The starting design is a 79-residue minibinder that lays its first strand alongside a strand of the target, a secreted Nocardia repeat protein with a Y-X4-D motif (possibly just one domain of it). The binding effects described here are predictions made by evaluating computed structures, and nothing is measured.

Target sequence: MYRGTAPTGANDVQLGIADNIAVGQYVTAADHALYRFDADTAEPSASHCAADCATKWPPLIVRRDQAVYTAEIDPSLGGFVERADGACQVTIAGWPVYHLATDRRAGDLLGQGVGGVWHAVTPTGGEAGVN

Starting design: GARSVRDFNVFIDPRGENGYSVRLLWTERGERQQRSFTVTRAELREVRRQIRRLTPRSRFRDPRALIRALERARRRRRR

Modelled complex:
């Protein structure tokens, strides 16, 4: 994971941070929230969201020709985990991260608190909005 | 009224080498609203300090109050 901004025209992943009045800081990609899942593990990184789960919660995938950039997140917290199908998923502090397919617009947080086990991920890998 | 404000988010994005875009997004009476600022790297730390005051229990649940606070923070930093 690289510090800074992805080059213009490159098909790289840019991580960002947003601040929401209800949950505080959370990590974004393409202006959409990234979530972590309690059934996953961070050490070692492992995803337990596959098949229909991954259709609803698309993993943030990095292809071989892509890099991941961050301006304000500590790059040493960034990592990757290989999924069972061979795809490379982004992790933050070891936690695999996902979008929610029904988050349509910047600022949507429809996945926050779903099932009590899905939360927007903070810049340090924690759960946004959890005391 | 102010209670009609929903989905209040602040985004900070790099803009060029030493600049940042600060976007405030919210929904009010069913309509999406946006206000944007450009800040320097020197201004950014103070702007983030003000944004940490964005909570449901503060006057900053009103976007206009936060906008005024951010404008004051930018002026102090530029001095």
């Amino acid at each position: 994971m690289y510090r800074g901004t992805a080059p213009t025209g490159a098909n790289d992943v840019q991580l960002g941070i947003a601040d929401n009045i209800a949950v505080g800081q959370y990590v974004t990609a393409a202006d959409h929230a990234l979530y972590r899942f309690d059934a996953d593990t961070a050490e070692p990184s492992a995803s337990h969201c596959a098949a229909d789960c991954a259709t609803k919660w698309p993993p943030l995938i990095v292809r071989r020709d892509q890099a991941v950039y961050t301006a304000e997140i500590d790059p040493s917290l960034g990592g990757f985990v290989e999924r069972a199908d061979g795809a490379c998923q982004v992790t933050i502090a070891g936690w695999p991260v996902y979008h929610l397919a029904t988050d349509r617009r910047a600022g949507d947080l429809l996945g926050q608190g779903v099932g009590g086990v899905w939360h927007a991920v903070t810049p340090t890998g924690g759960e946004a909005g959890v005391n | 009224g102010a209670r009609s404000v929903r989905d209040f988010n602040v985004f900070i994005d790099p803009r060029g080498e030493n600049g940042y875009s600060v976007r405030l997004l919210w929904t009010e009476r069913g309509e999406r609203q946006q206000r944007s600022f450009t800040v320097t790297r020197a201004e950014l730390r103070e702007v983030r300090r003000q944004i940490r005051r964005l909570t449901p229990r503060s006057r900053f649940r009103d976007p206009r109050a936060l906008i005024r606070a951010l404008e004051r923070a930018r002026r102090r930093r530029r001095r």

Binder F8 and V10 form backbone hydrogen bonds with target I21 and D19. Binder N9 hydrogen-bonds to target N20, Y26 and the G107 backbone, while binder F11 rests on target A18, D31, A106 and G107. Target I21 is covered by binder F8, L54 and P56, and target D31 pairs with binder R23. Each trial makes substitutions in the incumbent, the best design so far.

## Trial 1: positions 14 and 25

Q: What do P14A and L25F do to the starting design?

A: They are predicted to destabilize the complex greatly. Binder position 14, in the first strand, only grazes target T5 and A71 either way, and F25 in the second strand sits on target A106 as leucine does. Binder P56 loses contact with target I21, but these small differences hardly explain the drop.

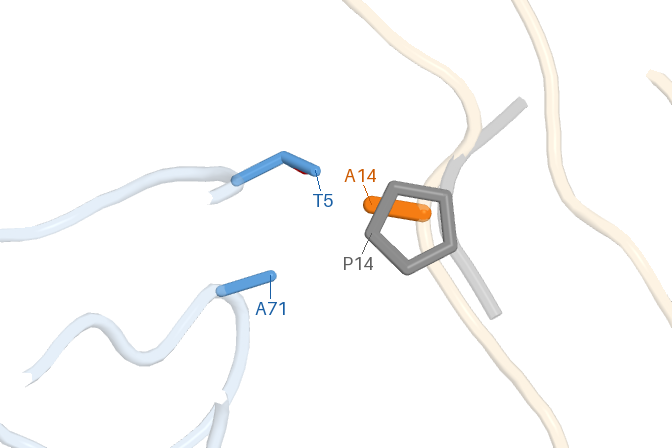
P14A near target T5 and A71, with the old side chain gray, the new one orange and target residues blue. Only one of the repeated predictions is pictured each time, with dashes for its possible hydrogen bonds; the text goes by what most predictions agree on, which may be fewer bonds.

## Trial 2: positions 11, 36 and 55

Q: How does the design fare with F11I, S36G and T55S?

A: Predicted binding is improved, and this becomes the incumbent. Binder I11 keeps phenylalanine's contacts with target A18 and A106 but gives up D31 and G107. Binder I12 gains a backbone hydrogen bond to target I17, and binder P14 settles against target T5 and Q14. A compact, strand-favoring isoleucine may let the strands pair further. Positions 36 and 55 make little or no contact, though their contribution cannot be excluded.

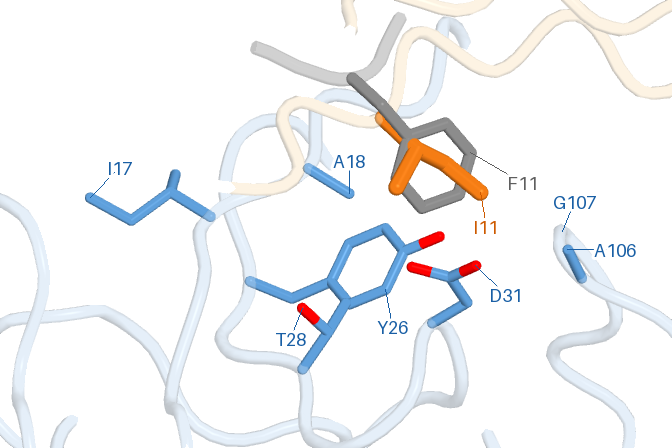
F11I among target A18, D31, A106 and G107.

## Trial 3: positions 8 and 13

Q: What follows from F8L with D13K?

A: The variant is predicted to bind far worse. Binder K13 turns a like-charge encounter with target D31 into a salt bridge. However, L8 loses phenylalanine's packing and backbone hydrogen bond with target I21, and binder N9 loses its bond to target N20. Loosening this end of the strand may outweigh the new charge pair.

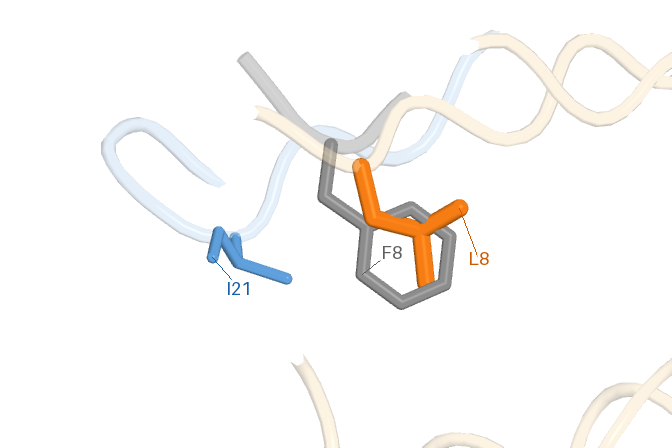
F8L beside target I21.

## Trial 4: positions 9, 20 and 55

Q: What happens with N9R, Y20K and S55A?

A: Together they are predicted to impair binding severely. The variant cannot be placed reliably, so its contacts are unknown. In the incumbent, binder N9 bonds to target N20, Y26 and G107, and binder Y20 to target E72. Arginine may be too long for the site that asparagine's short amide fills.

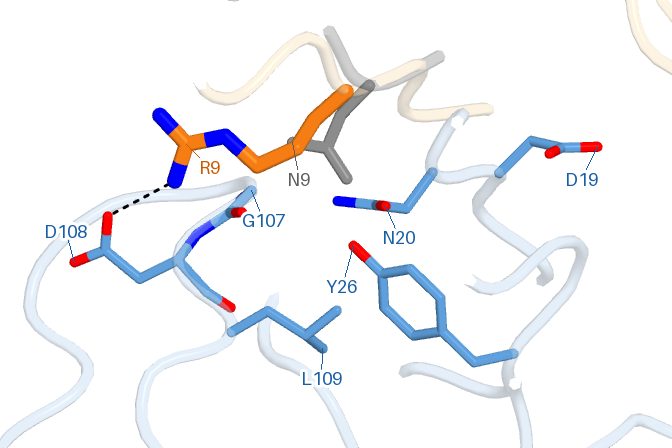
N9R near target N20, Y26 and G107.

## Trial 5: positions 8, 9 and 20

Q: What is the effect of F8G, N9M and Y20W?

A: Predicted binding is sharply reduced, and the binder's placement is uncertain. Glycine removes the ring that covers target I21, methionine cannot reproduce asparagine's hydrogen bonds, and tryptophan lacks the hydroxyl that tyrosine can offer target E72. Any of these could contribute.

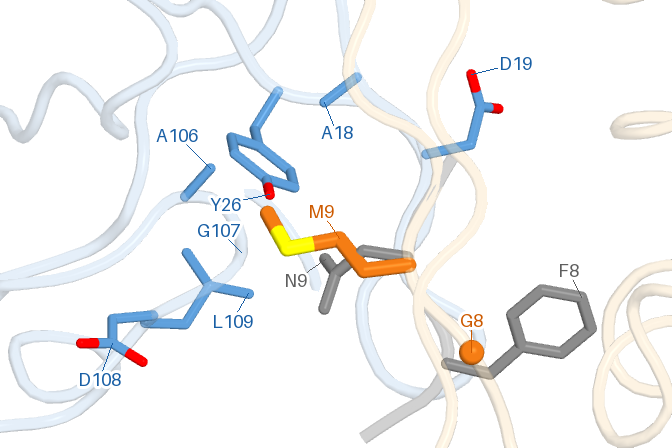
N9M and F8G near target D19, Y26 and G107, with the variant laid onto the earlier design's pose.

## Trial 6: positions 9 and 55

Q: What about N9M paired with S55Y?

A: This pair is predicted to destabilize the complex greatly, leaving no trustworthy arrangement. Binder F8 and Y20 are intact this time, which strengthens the suspicion that position 9 needs its amide. Still, a bulky tyrosine could disturb the binder loop that skims target I21.

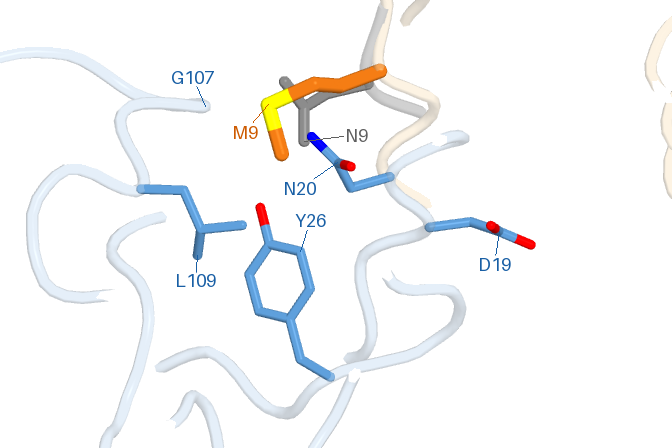
N9M near target N20, Y26 and G107.

## Trial 7: positions 32 and 55

Q: How does the complex respond to R32Q and S55D?

A: Predicted binding falls steeply, and no dependable structure emerges. Binder R32, in the third strand, lies against target R105 despite their like charges and hydrogen-bonds to the target A106 backbone. Glutamine may lack the reach for this, while aspartate at 55 adds charge near the hydrophobic target I21.

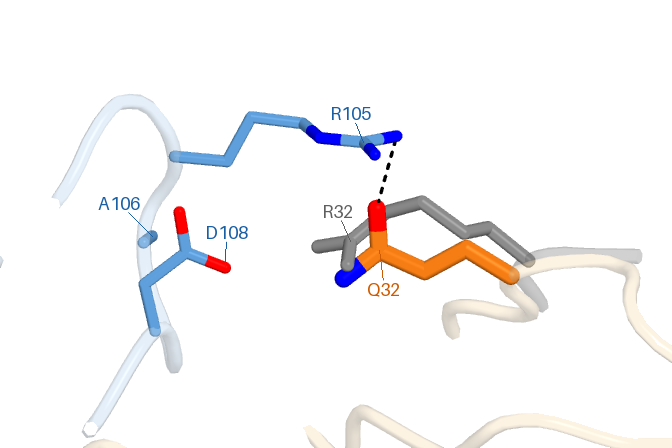
R32Q near target R105, A106 and D108.

## Trial 8: positions 14 and 20

Q: What comes of P14A with Y20F?

A: The design is predicted to bind much worse. Binder A14 only brushes target T5 and Q14, where proline fits snugly. Binder F20 still touches target E72 but has no hydroxyl to bond with it. Contacts shift elsewhere too, and binder N9 loses its bond to target N20. Both the proline ring and the hydroxyl plausibly help seat the binder.

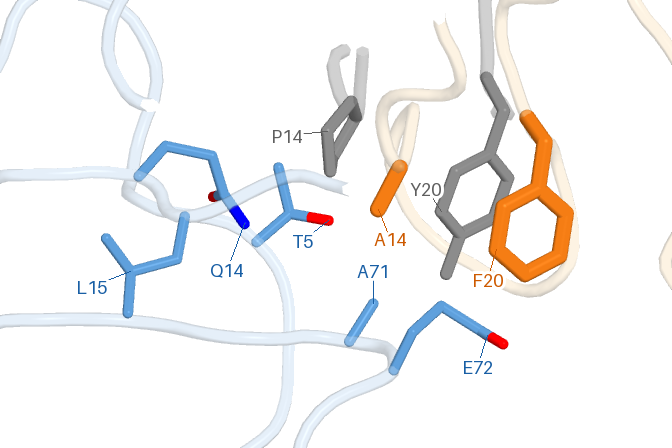
P14A and Y20F near target T5, Q14, A71 and E72.

## Trial 9: positions 12 and 44

Q: Where do I12L and L44A leave the design?

A: They are predicted to impair binding greatly. Binder L12 keeps the backbone bond to target I17, but A44, in the helix, loses leucine's contact with target E72. Binder N9 also slips from target N20, and new salt bridges elsewhere do not compensate. The substitutions may alter how the binder's helix and sheet fit together.

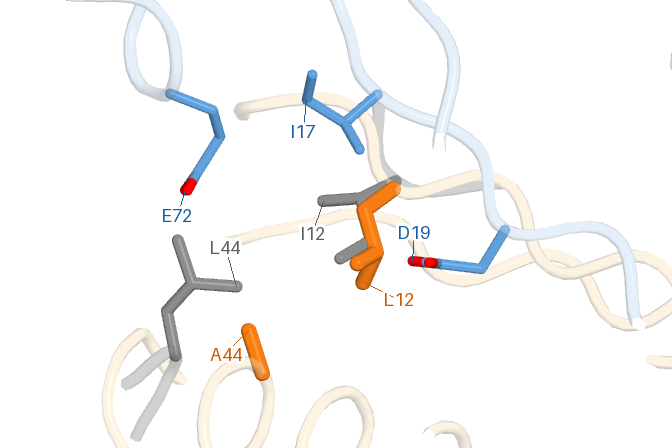
I12L and L44A near target I17, D19 and E72.

## Trial 10: positions 7 and 17

Q: What do D7N and E17R bring?

A: They are predicted to stabilize the complex, and the variant becomes the incumbent. In the loop before the first strand, binder D7 has no lasting contact, whereas N7 hydrogen-bonds to target N20 and the G107 backbone. An amide can donate hydrogen bonds that a carboxylate cannot. Binder R17 loses glutamate's faint contact with target T8. N7 offers the clearer explanation, although both substitutions also make the binder more positive near an acidic target surface.

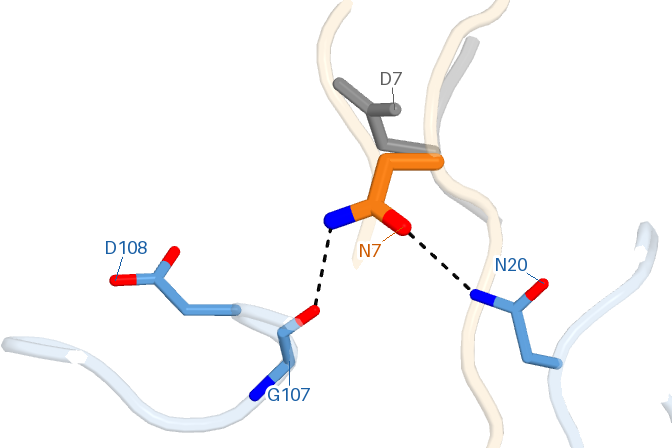
D7N near target N20, G107 and D108.

## Trial 11: positions 8 and 13

Q: How do F8M and D13R compare with the new incumbent?

A: Predicted binding is greatly reduced. Binder M8 preserves the packing and backbone bond with target I21, and R13 gains a salt bridge to target D31. The visible losses lie elsewhere: binder P14 leaves target Q14, and binder R41 and L44 leave target E72. The local contacts alone do not explain the result.

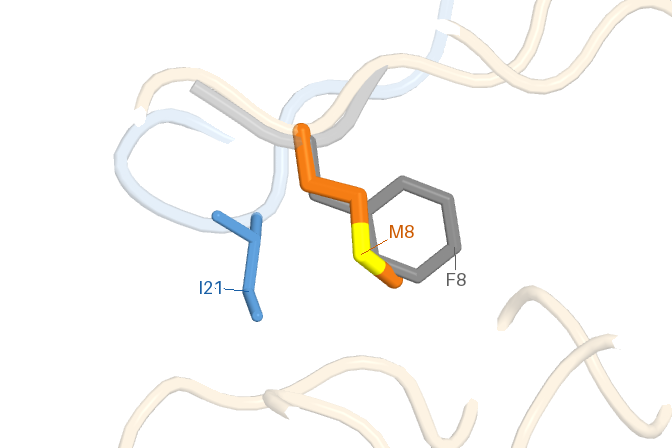
F8M beside target I21.

## Trial 12: positions 8, 12 and 32

Q: What results from F8T, I12D and R32D?

A: The variant is predicted to bind far worse, with its position on the target unresolved. Threonine offers target I21 less surface, and aspartate is a poor strand former at binder position 12. Binder R32 has a salt bridge to target D108 in the incumbent, so reversing its charge could add repulsion.

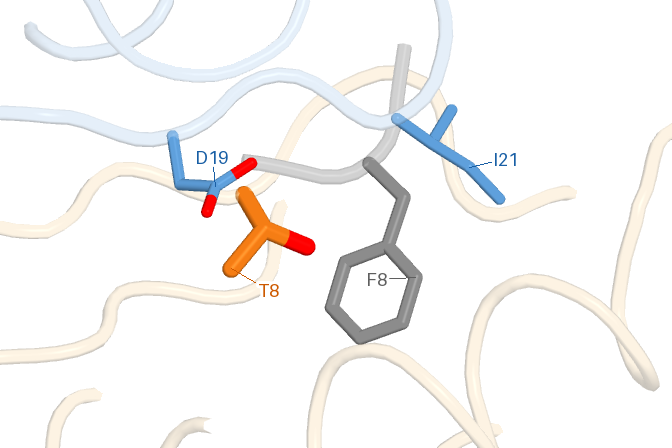
F8T near target D19 and I21.

## Trial 13: positions 7, 9 and 54

Q: What happens when N7L, N9T and L54F are combined?

A: A large destabilization of the complex is predicted. Binder L7 loses the bonds to target N20 and G107, and T9 retains only the bond to target N20. Binder F54 merely grazes target I21, whereas leucine nestles against target D19, N20 and I21. Both the polar network and the nearby packing thin out, which probably accounts for the loss.

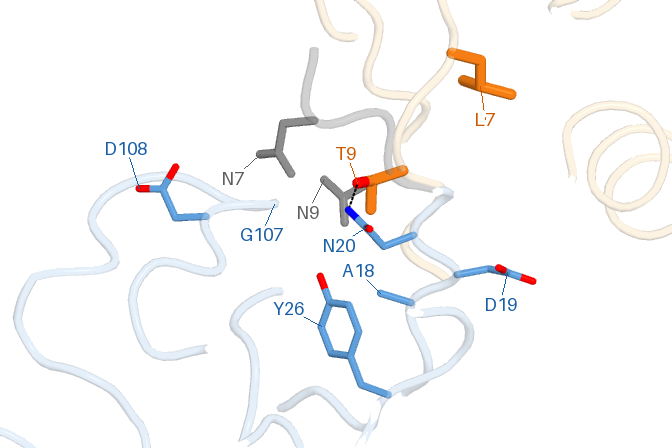
N9T and N7L near target N20, Y26 and G107.

## Trial 14: positions 13 and 15

Q: What does D13R do alongside R15E?

A: Predicted binding is far weaker. Binder R13 again bridges to target D31, and loop position 15 has no lasting contact before or after. Meanwhile binder L44, L54 and P56 lose contacts with target E72, D19 and I21, respectively. The new charge pair may come with a less favorable seating of the binder.

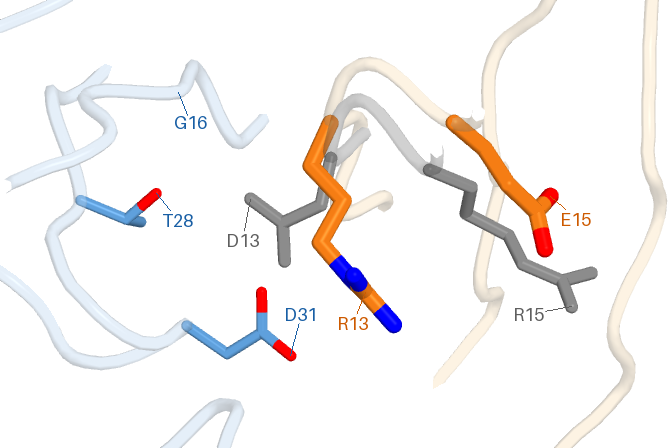
D13R and R15E near target G16, T28 and D31.

## Trial 15: positions 13 and 55

Q: How does D13K fare with S55V?

A: The pair is predicted to impair binding heavily. Binder K13 forms a salt bridge with target D31, and V55 presses on target I21 more than serine does. Yet binder R41 and L44 lose target E72, and binder L54 loses target D19. Attractive local contacts again coincide with losses farther away.

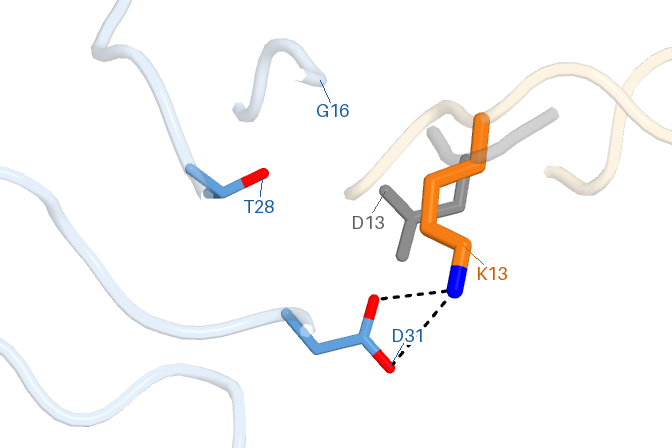
D13K near target G16, T28 and D31.

## Trial 16: positions 9, 20 and 25

Q: What is the outcome of N9S, Y20D and L25M?

A: The design is predicted to bind much worse and has no reliable placement. Serine is probably too short to span target N20, Y26 and G107, and binder D20 could repel target E72. The effect of swapping leucine for methionine over target A106 cannot be separated from these.

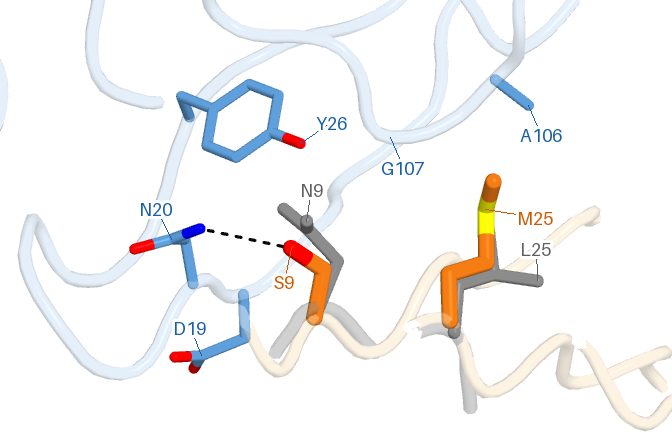
N9S and L25M near target N20, Y26, A106 and G107.

## Trial 17: positions 13 and 48

Q: What changes with D13G and R48Q?

A: Predicted binding is strongly reduced. Binder G13 removes the like-charge encounter with target D31, and helix position 48 touches the target only lightly either way. Binder I11 shifts from target A18 and A106 toward D31, and binder P14 loses target A71. Glycine may loosen the strand, but Q48 could share the responsibility.

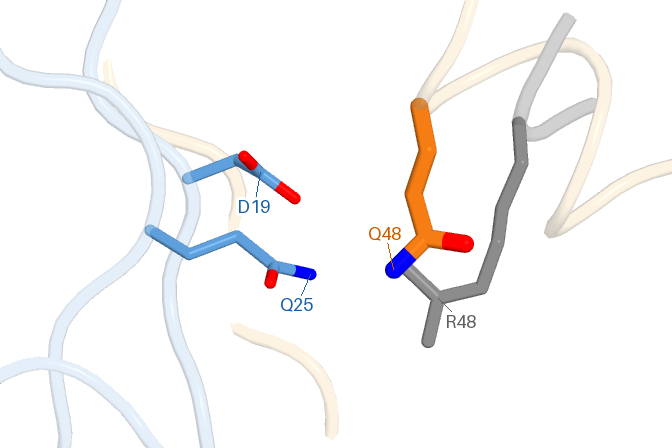
R48Q near target D19 and Q25, with the old binder laid onto the new pose.

## What the target wants

The best design overall comes from trial 10 and carries D7N, F11I, E17R, S36G and T55S. It has a confidently modelled interface and is predicted to bind far better than the start.

Final design: GARSVRNFNVIIDPRGRNGYSVRLLWTERGERQQRGFTVTRAELREVRRQIRRLSPRSRFRDPRALIRALERARRRRRR

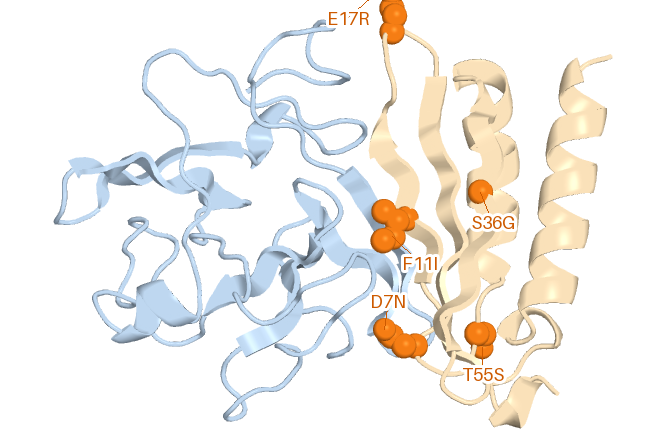
The whole final complex, with the target pale blue, the binder pale orange and side chains that differ from the start as orange spheres.

The predictions favor a binder edge that pairs through the backbones of F8, V10 and I12 with target I21, D19 and I17. They favor short amides at binder positions 7 and 9 for the polar site around target N20, Y26 and G107. Compact hydrophobic residues suit the neighboring surface, with binder I11 on target A18 and A106, L25 on A106, and P14 against T5, Q14 and A71. Binder F8, L54 and P56 cover target I21. At the margins, binder Y20, R41 and L44 hold target E72, while arginines at binder positions 23 and 32 meet target D31 and D108.

Because substitutions always come in groups, advice on single positions remains an inference. The predictions argue against replacing binder F8, N9, P14, Y20 or R32, and against relieving the apparent repulsion at binder D13, where lysine, arginine and glycine all occur in much poorer designs. They favor keeping the strand pairing and its surrounding contacts intact over adding a salt bridge.